Scientist: The target is a bacterial HTH hxlR-type domain-containing protein.

Target sequence: MAPEECPVRGVIDGIGDKWSVLVMLHLSHGEQRFSAIRRLIPDISQRVLTATLRKLEREGLVWRHVQSTIPPAVTYGITELGASLIGHFMALAEWAKSNRPRINAARQDFDQRVS

Starting minibinder: SDDDEEDRAAEDAVDDADEAAEVVVDAGNSSYSPEDIRAILQHFLDAFSRFARRLLKKGRPPTKKERRRIAAFARTAALLRRELFLSENFSFLQ

Modelled complex:
């Protein structure tokens, strides 16, 4: 199977980054204006947030609503697909939290054998 | 505090105005009249003027984040002015 045909690689490459996860996590709690997302993720730049939102919209994970006023008002929210995906990230986080002691012990054991 | 809230409001207005400007640029001239684009440009300029006044009130050099907003303003204003020029002069091509 070519790398670009792998579904798991597609997910990791497209949305496995910190910004995508943080944006979806915050939008899972309610729809937001662009400025509100920046306030919730204060270390994200405008350009990175714009690119992240466009990517998530293209993947069907976030929706974008443009209210036809002057100026237009833009609101973002999470889709049902996006909400299901963030649930899997939360499950992975719980696995990591629960297994941190076992991983730490294994790492210490390896480091002692290799040193 | 009231000063912190006013600073946040000015920053939010610029950020939301930048997003609105991108909607206009992406949609092109066929979706917005020259009058609409002119009004949107004026709203953007007003939002930035509010932000700039807050910066001047602080009496210190702008931070890195503030400088990035100033740079973004220059780019967005240029894009909106270009869209207005195209809309006023070349709308028959769209």
């Amino acid at each position: 199977m070519a790398p670009e045909e792998c579904p798991v690689r597609g997910v990791i490459d497209g949305i496995g980054d910190k910004w995508s996860v943080l944006v979806m996590l915050h939008l899972s709690h309610g729809e937001q204006r662009f400025s509100a997302i920046r306030r919730l993720i204060p270390d994200i730049s405008q350009r990175v947030l714009t690119a992240t939102l466009r990517k998530l919209e293209r993947e069907g994970l976030v929706w974008r609503h443009v209210q036809s006023t002057i100026p237009p008002a833009v609101t973002y929210g999470i889709t049902e697909l996006g909400a299901s995906l963030i649930g899997h990230f939360m499950a992975l986080a719980e696995w990591a939290k629960s297994n941190r002691p076992r991983i730490n012990a294994a790492r210490q054991d390896f480091d002692q054998r290799v040193s | 505090s009231d000063d912190d809230e006013e600073d946040r409001a000015a920053e939010d207005a610029v950020d939301d105005a930048d997003e609105a400007a991108e909607v206009v640029v992406d949609a092109g001239n066929s979706s917005y009249s020259p009058e609409d684009i002119r009004a949107i440009l004026q709203h953007f300029l007003d939002a930035f003027s509010r932000f700039a006044r807050r910066l001047l009130k602080k009496g210190r050099p702008p931070t890195k984040k503030e400088r990035r907003r100033i740079a973004a303003f220059a780019r967005t204003a240029a894009l909106l002015r270009r869209e207005l020029f195209l809309s006023e002069n070349f709308s028959f091509l769209q």

Colleague: The structures and binding effects are all computed, not measured, and may be mistaken.

Scientist: Describe the change in predicted affinity from the first candidate's binder edits, D12E, D15E and I40A.

Colleague: Predicted affinity falls, so the starting design remains the current lead. Both glutamates in the binder's first helix keep their salt bridges, to target R39 and R38 respectively. But in the second helix, I40 lies against target I70, P71 and P72, whereas alanine only grazes P71. That loss may matter, though the edits can't be judged separately.

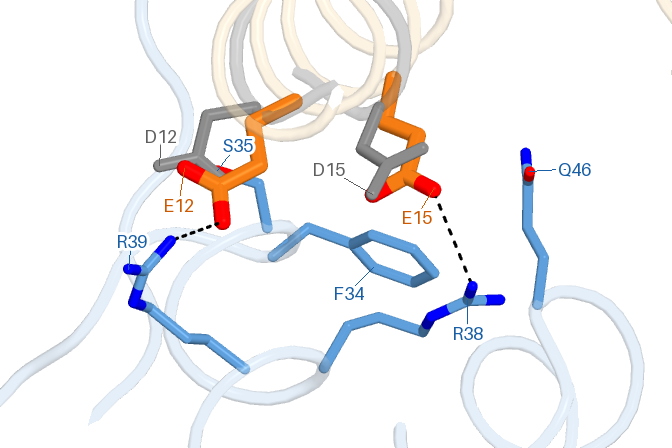
Binder edits D15E and D12E near target S35, R38 and R39, with old side chains gray, new ones orange and target residues blue. Each close-up shows one of several predicted models, with close polar atoms joined by dashes; the text goes by what most predictions agree on, which may be fewer bonds.

Scientist: What's H43Q likely to do to binding?

Colleague: Likely diminish it. Binder H43, in the second helix, rests on target P71. The glutamine candidate has no reliable placement on the target, so its contacts can't be read.

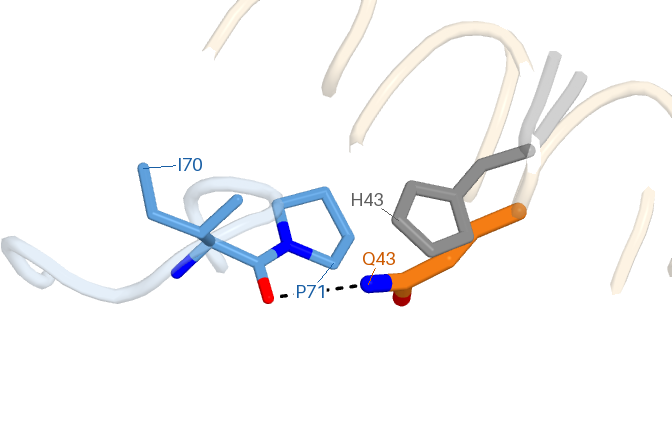
Binder edit H43Q beside target I70 and P71.

Scientist: With E19I, A20Y and A39I, would the binder hold the target more firmly?

Colleague: No, far less firmly, by prediction. In the current lead, binder E19 contacts target F34 and V74, hydrogen-bonds to Y76 and pairs with R64. Binder A20 touches target P72, and binder A39 brushes target I70. The replacements might crowd the interface, but no dependable complex emerges to show it.

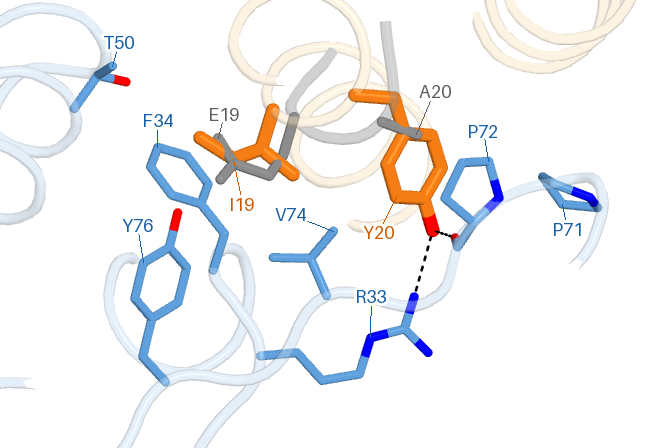
Binder edits E19I and A20Y near target F34, P72, V74 and Y76.

Scientist: Could you check whether D36L gives the target a stronger partner than the current lead?

Colleague: An equivalent one is predicted, so it isn't kept. Both side chains sit against target I70 from the second helix. Leucine should suit that nonpolar neighbour, but binder I40 loses target I70 and binder V23 loses target P72, perhaps cancelling any benefit.

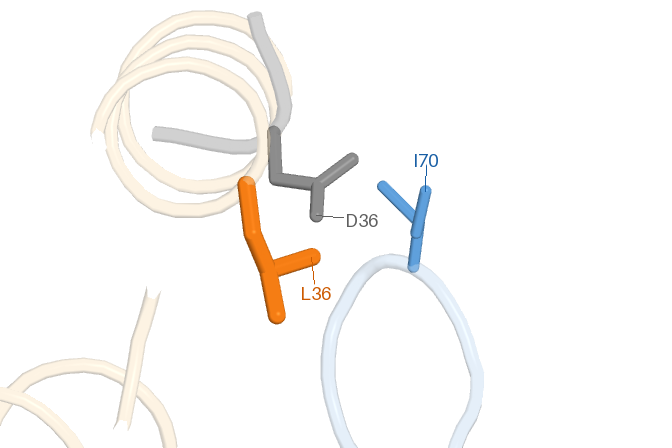
Binder edit D36L beside target I70.

Scientist: How does predicted affinity change with H43Y?

Colleague: It holds steady, and histidine stays. Tyrosine rests on target P71 just as histidine does, suggesting that either flat ring can cover the proline.

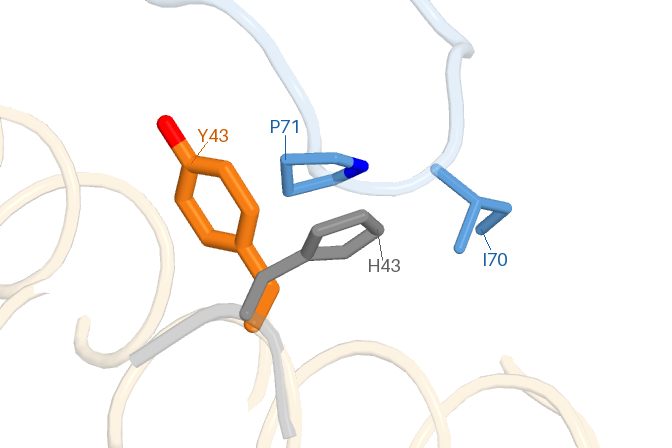
Binder edit H43Y beside target I70 and P71.

Scientist: What's R69Y likely to do?

Colleague: Likely enhance binding, and this candidate becomes the current lead. R69, in the binder's third helix, puts a positive charge near target R38. Tyrosine hydrogen-bonds to that arginine instead, plausibly turning repulsion into attraction.

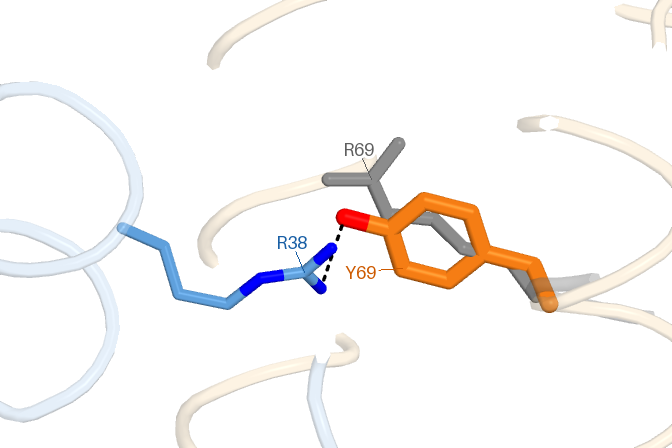
Binder edit R69Y beside target R38.

Scientist: Would H43Q on this new lead tighten the binder's hold?

Colleague: No, the modelled hold loosens. Glutamine does contact target P71 here, as histidine does. Since tyrosine is tolerated, I infer that a ring covers the proline better than a flexible amide.

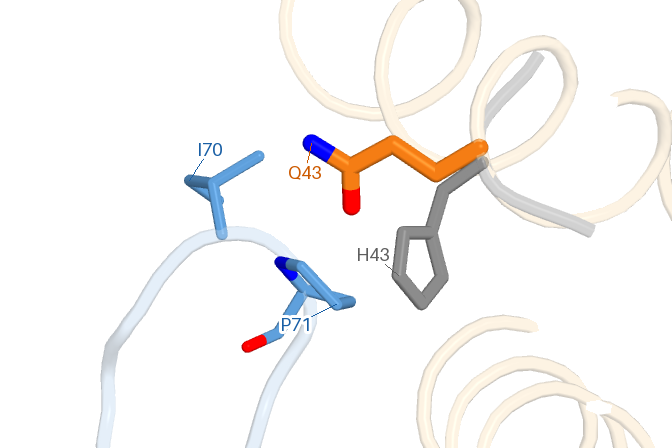
Binder edit H43Q beside target I70 and P71.

Scientist: Does D18Q make a stronger partner?

Colleague: No, a comparable one in the prediction, and it's set aside. Binder D18, in the first helix, trades a hydrogen bond to target Q46 for simple packing against it. That bond seems dispensable.

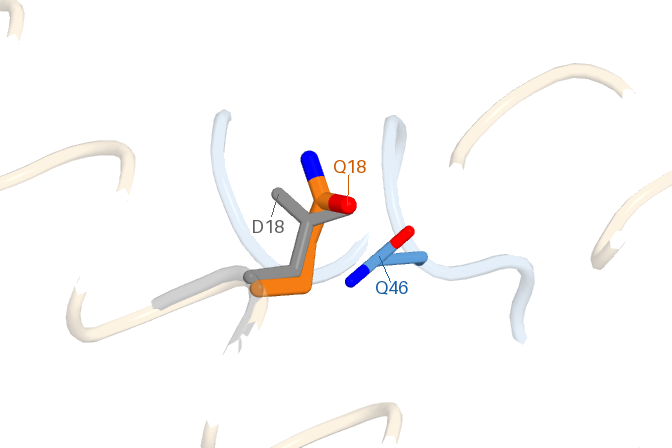
Binder edit D18Q beside target Q46.

Scientist: Describe what D12M does to predicted affinity.

Colleague: It drops. Binder D12 touches target S35 and forms a salt bridge with R39. Methionine touches both but has no charge, so packing apparently can't replace the ion pair.

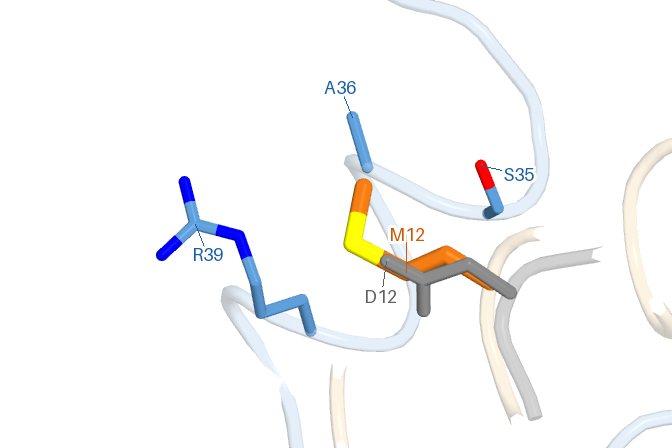
Binder edit D12M near target S35, A36 and R39.

Scientist: What should we expect E22Y to do to binding?

Colleague: Likely nothing, so the current lead stands. Binder E22, in the first helix, pairs with target R54, which tyrosine hardly reaches. This salt bridge seems to contribute little.

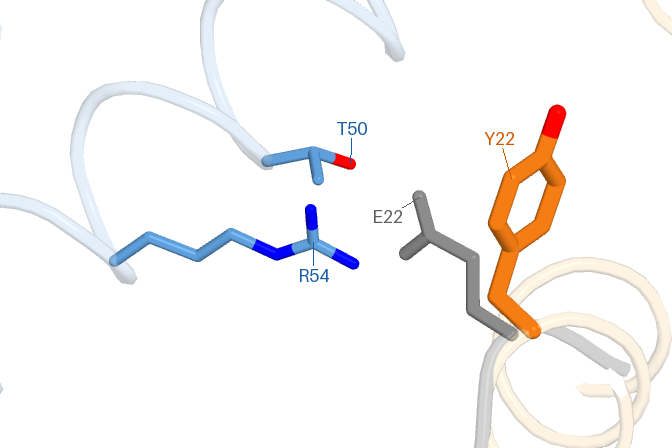
Binder edit E22Y near target T50 and R54.

Scientist: Would the binder grip more firmly with I40T?

Colleague: No, about as firmly in the model, and isoleucine stays. Of target I70, P71 and P72, the smaller threonine keeps only P71, and binder E19 loses its bridge to target R64. The contacts don't explain why this costs so little.

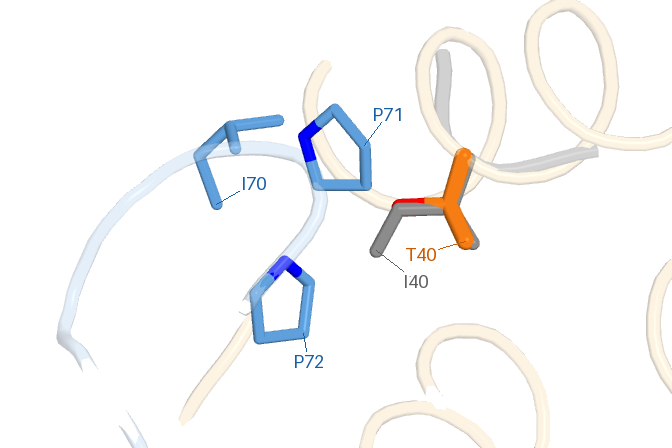
Binder edit I40T near target I70, P71 and P72.

Scientist: Could you check whether E19F makes a stronger partner?

Colleague: A far weaker one is predicted. Phenylalanine can't reproduce glutamate's polar bonds to target Y76 and R64, and its ring may be too bulky. With no trustworthy placement, the cause stays uncertain.

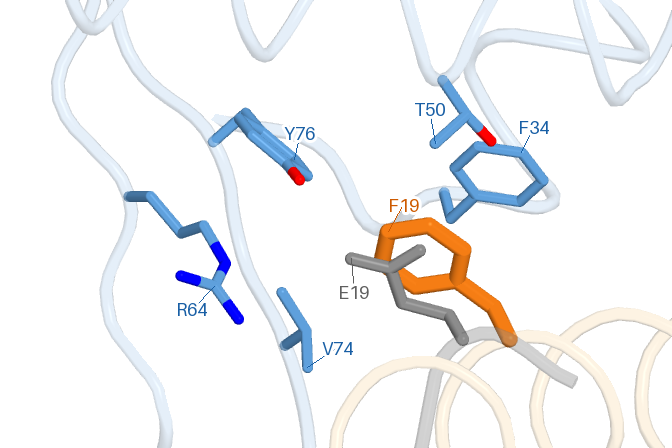
Binder edit E19F near target F34, R64, V74 and Y76.

Scientist: And the change in predicted affinity from E19L?

Colleague: It falls steeply, again without a reliable complex. Although target F34 and V74 offer nonpolar surface, a large greasy side chain seems ill suited to a spot also bordered by target R64 and Y76.

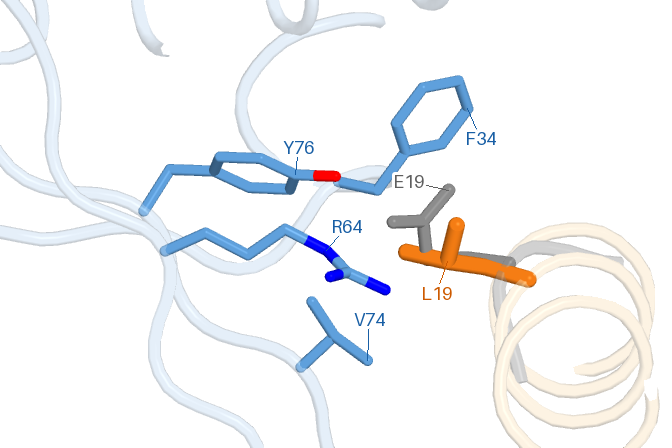
Binder edit E19L near target F34, R64, V74 and Y76.

Scientist: What's the likely effect of D15N on binding?

Colleague: Likely a large loss. Binder D15 lies against target F34, S35 and R38, forming a salt bridge with the arginine. Asparagine, similar in shape but neutral, manages only a hydrogen bond to R38. The charge probably helps seat this part of the helix.

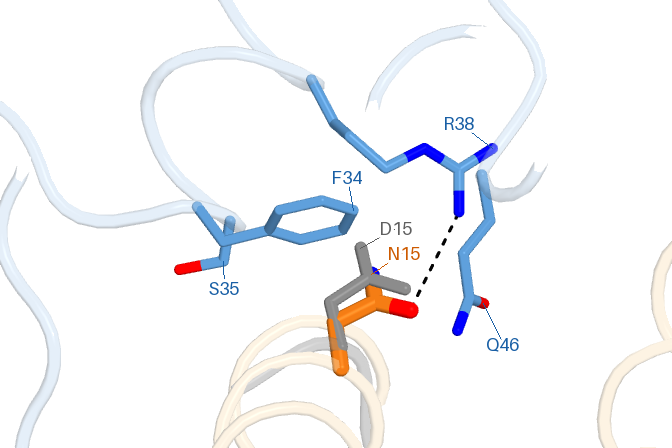
Binder edit D15N near target F34, S35 and R38.

Scientist: Had A20L been made, would the binder hold on more firmly?

Colleague: Yes, more firmly by prediction, making this the current lead. Alanine touches only target P72, while leucine also reaches V74, probably burying more nonpolar surface. Neighbours adjust too: binder D16 gains a hydrogen bond to the backbone of target F34, and binder E19 gains one to target T50 while leaving target R64 and V74.

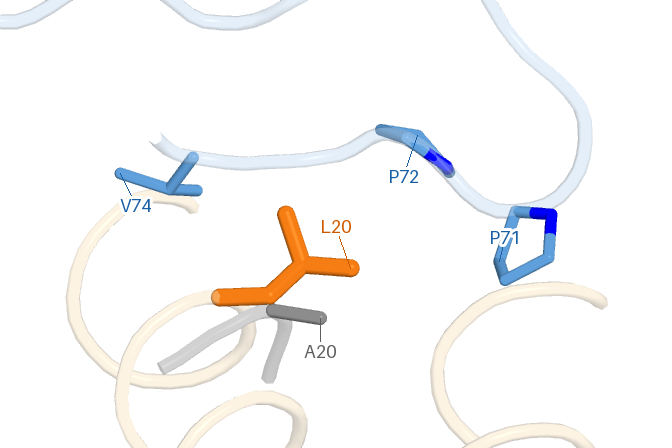
Binder edit A20L near target P71, P72 and V74.

Scientist: Do E19A, A27E and D36L together give the target a stronger partner?

Colleague: Yes, a stronger one is predicted, and all three pass into the current lead. Binder A19 keeps contact with target F34, giving up glutamate's bonds to target T50, R54 and Y76. Binder positions 27 and 36 have no steady contacts beforehand. Now E27 pairs with target R64, despite the like charge of target E57 nearby, and L36 touches target S68. Binder L20 also spreads onto target V66 and A73.

No edit can take sole credit. Still, glutamate at binder position 19 is evidently not essential here, so the larger nonpolar replacements may suffer from poor fit.

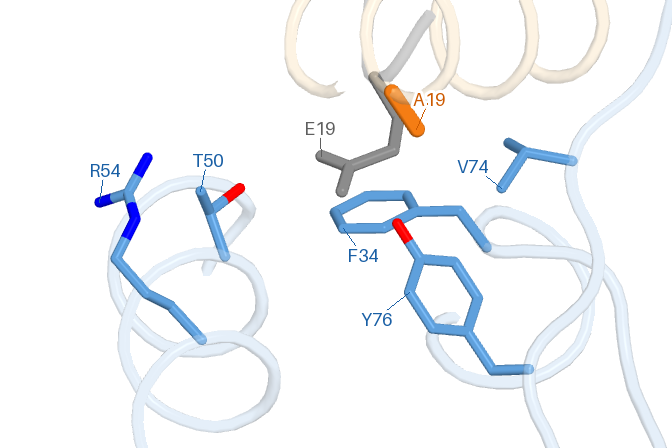
Binder edit E19A near target F34, T50, R54 and Y76.

Scientist: Describe the change in predicted affinity from R8P, L20F and E22A.

Colleague: It falls sharply. Proline loses binder R8's contact with target R39 and could disturb the first helix. Binder F20 keeps target V66 and P72 but loses A73 and V74. Binder E22 only skims target T50 and R54, and alanine still skims T50. Proline and phenylalanine are plausible suspects, but neither is tried alone.

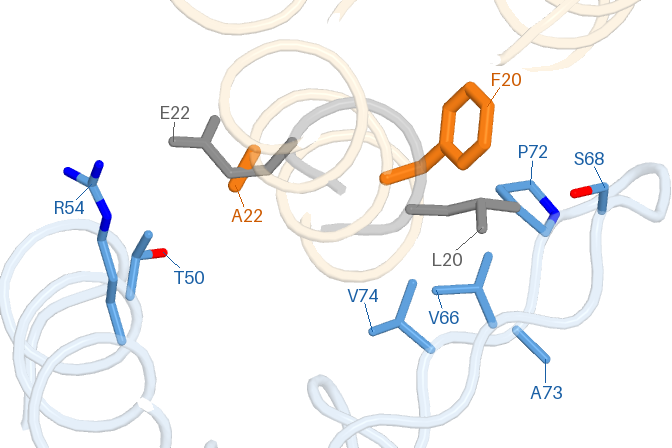
Binder edits L20F and E22A near target T50, R54, V66, P72, A73 and V74.

Scientist: What's E27Q likely to do to binding?

Colleague: Likely weaken it. Glutamine removes the repulsion from target E57 but loses the salt bridge to target R64, which it scarcely touches. The attraction apparently outweighs the repulsion.

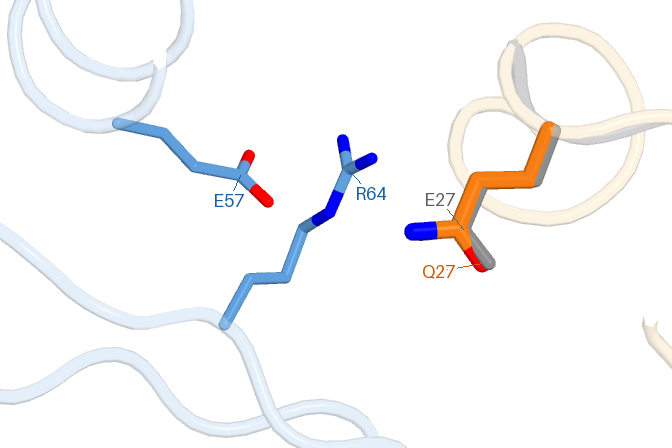
Binder edit E27Q near target E57 and R64.

Scientist: Would D15A give a firmer hold?

Colleague: No, a looser one is expected. Alanine keeps contact with target F34 but loses the bridge to R38. Binder D12 picks up that arginine, seemingly without compensating fully. As with asparagine, removing the charge appears costly.

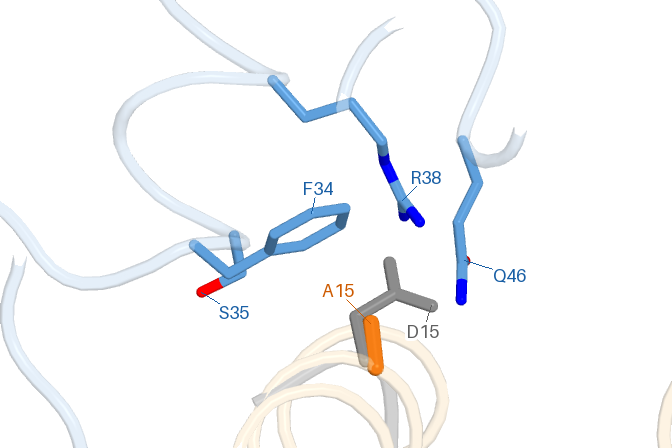
Binder edit D15A near target F34, S35 and R38.

Scientist: Which design comes out best overall?

Colleague: The one carrying E19A, A20L, A27E, D36L and R69Y. Its predicted binding is far better than the starting design's, and its interface is modelled with confidence.

Final sequence: SDDDEEDRAAEDAVDDADALAEVVVDEGNSSYSPELIRAILQHFLDAFSRFARRLLKKGRPPTKKERRYIAAFARTAALLRRELFLSENFSFLQ

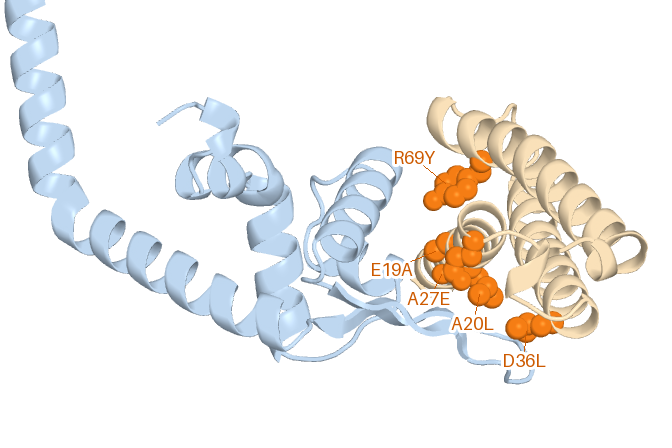
The final complex, with the target pale blue, the binder pale orange and side chains that differ from the start as orange spheres.

Scientist: What does this target want from a binder?

Colleague: The predictions favor acidic side chains along the first helix, facing the target's arginines: binder D12 at R39, D15 at R38 and E27 at R64. Binder D16 adds hydrogen bonds to target S35 and the backbone of F34. They also favor leucine at binder position 20, against target V66, P72, A73 and V74, and a ring at binder position 43 over target P71. Binder positions 18, 22 and 40 look more forgiving.

They argue against neutralizing binder positions 12, 15 or 27, and against large nonpolar residues at 19, where glutamate or, in the final setting, alanine fits. At binder position 69 they prefer tyrosine to arginine. Tyrosine isn't among the final contacts, so the benefit may lie mainly in keeping positive charge away from target R38.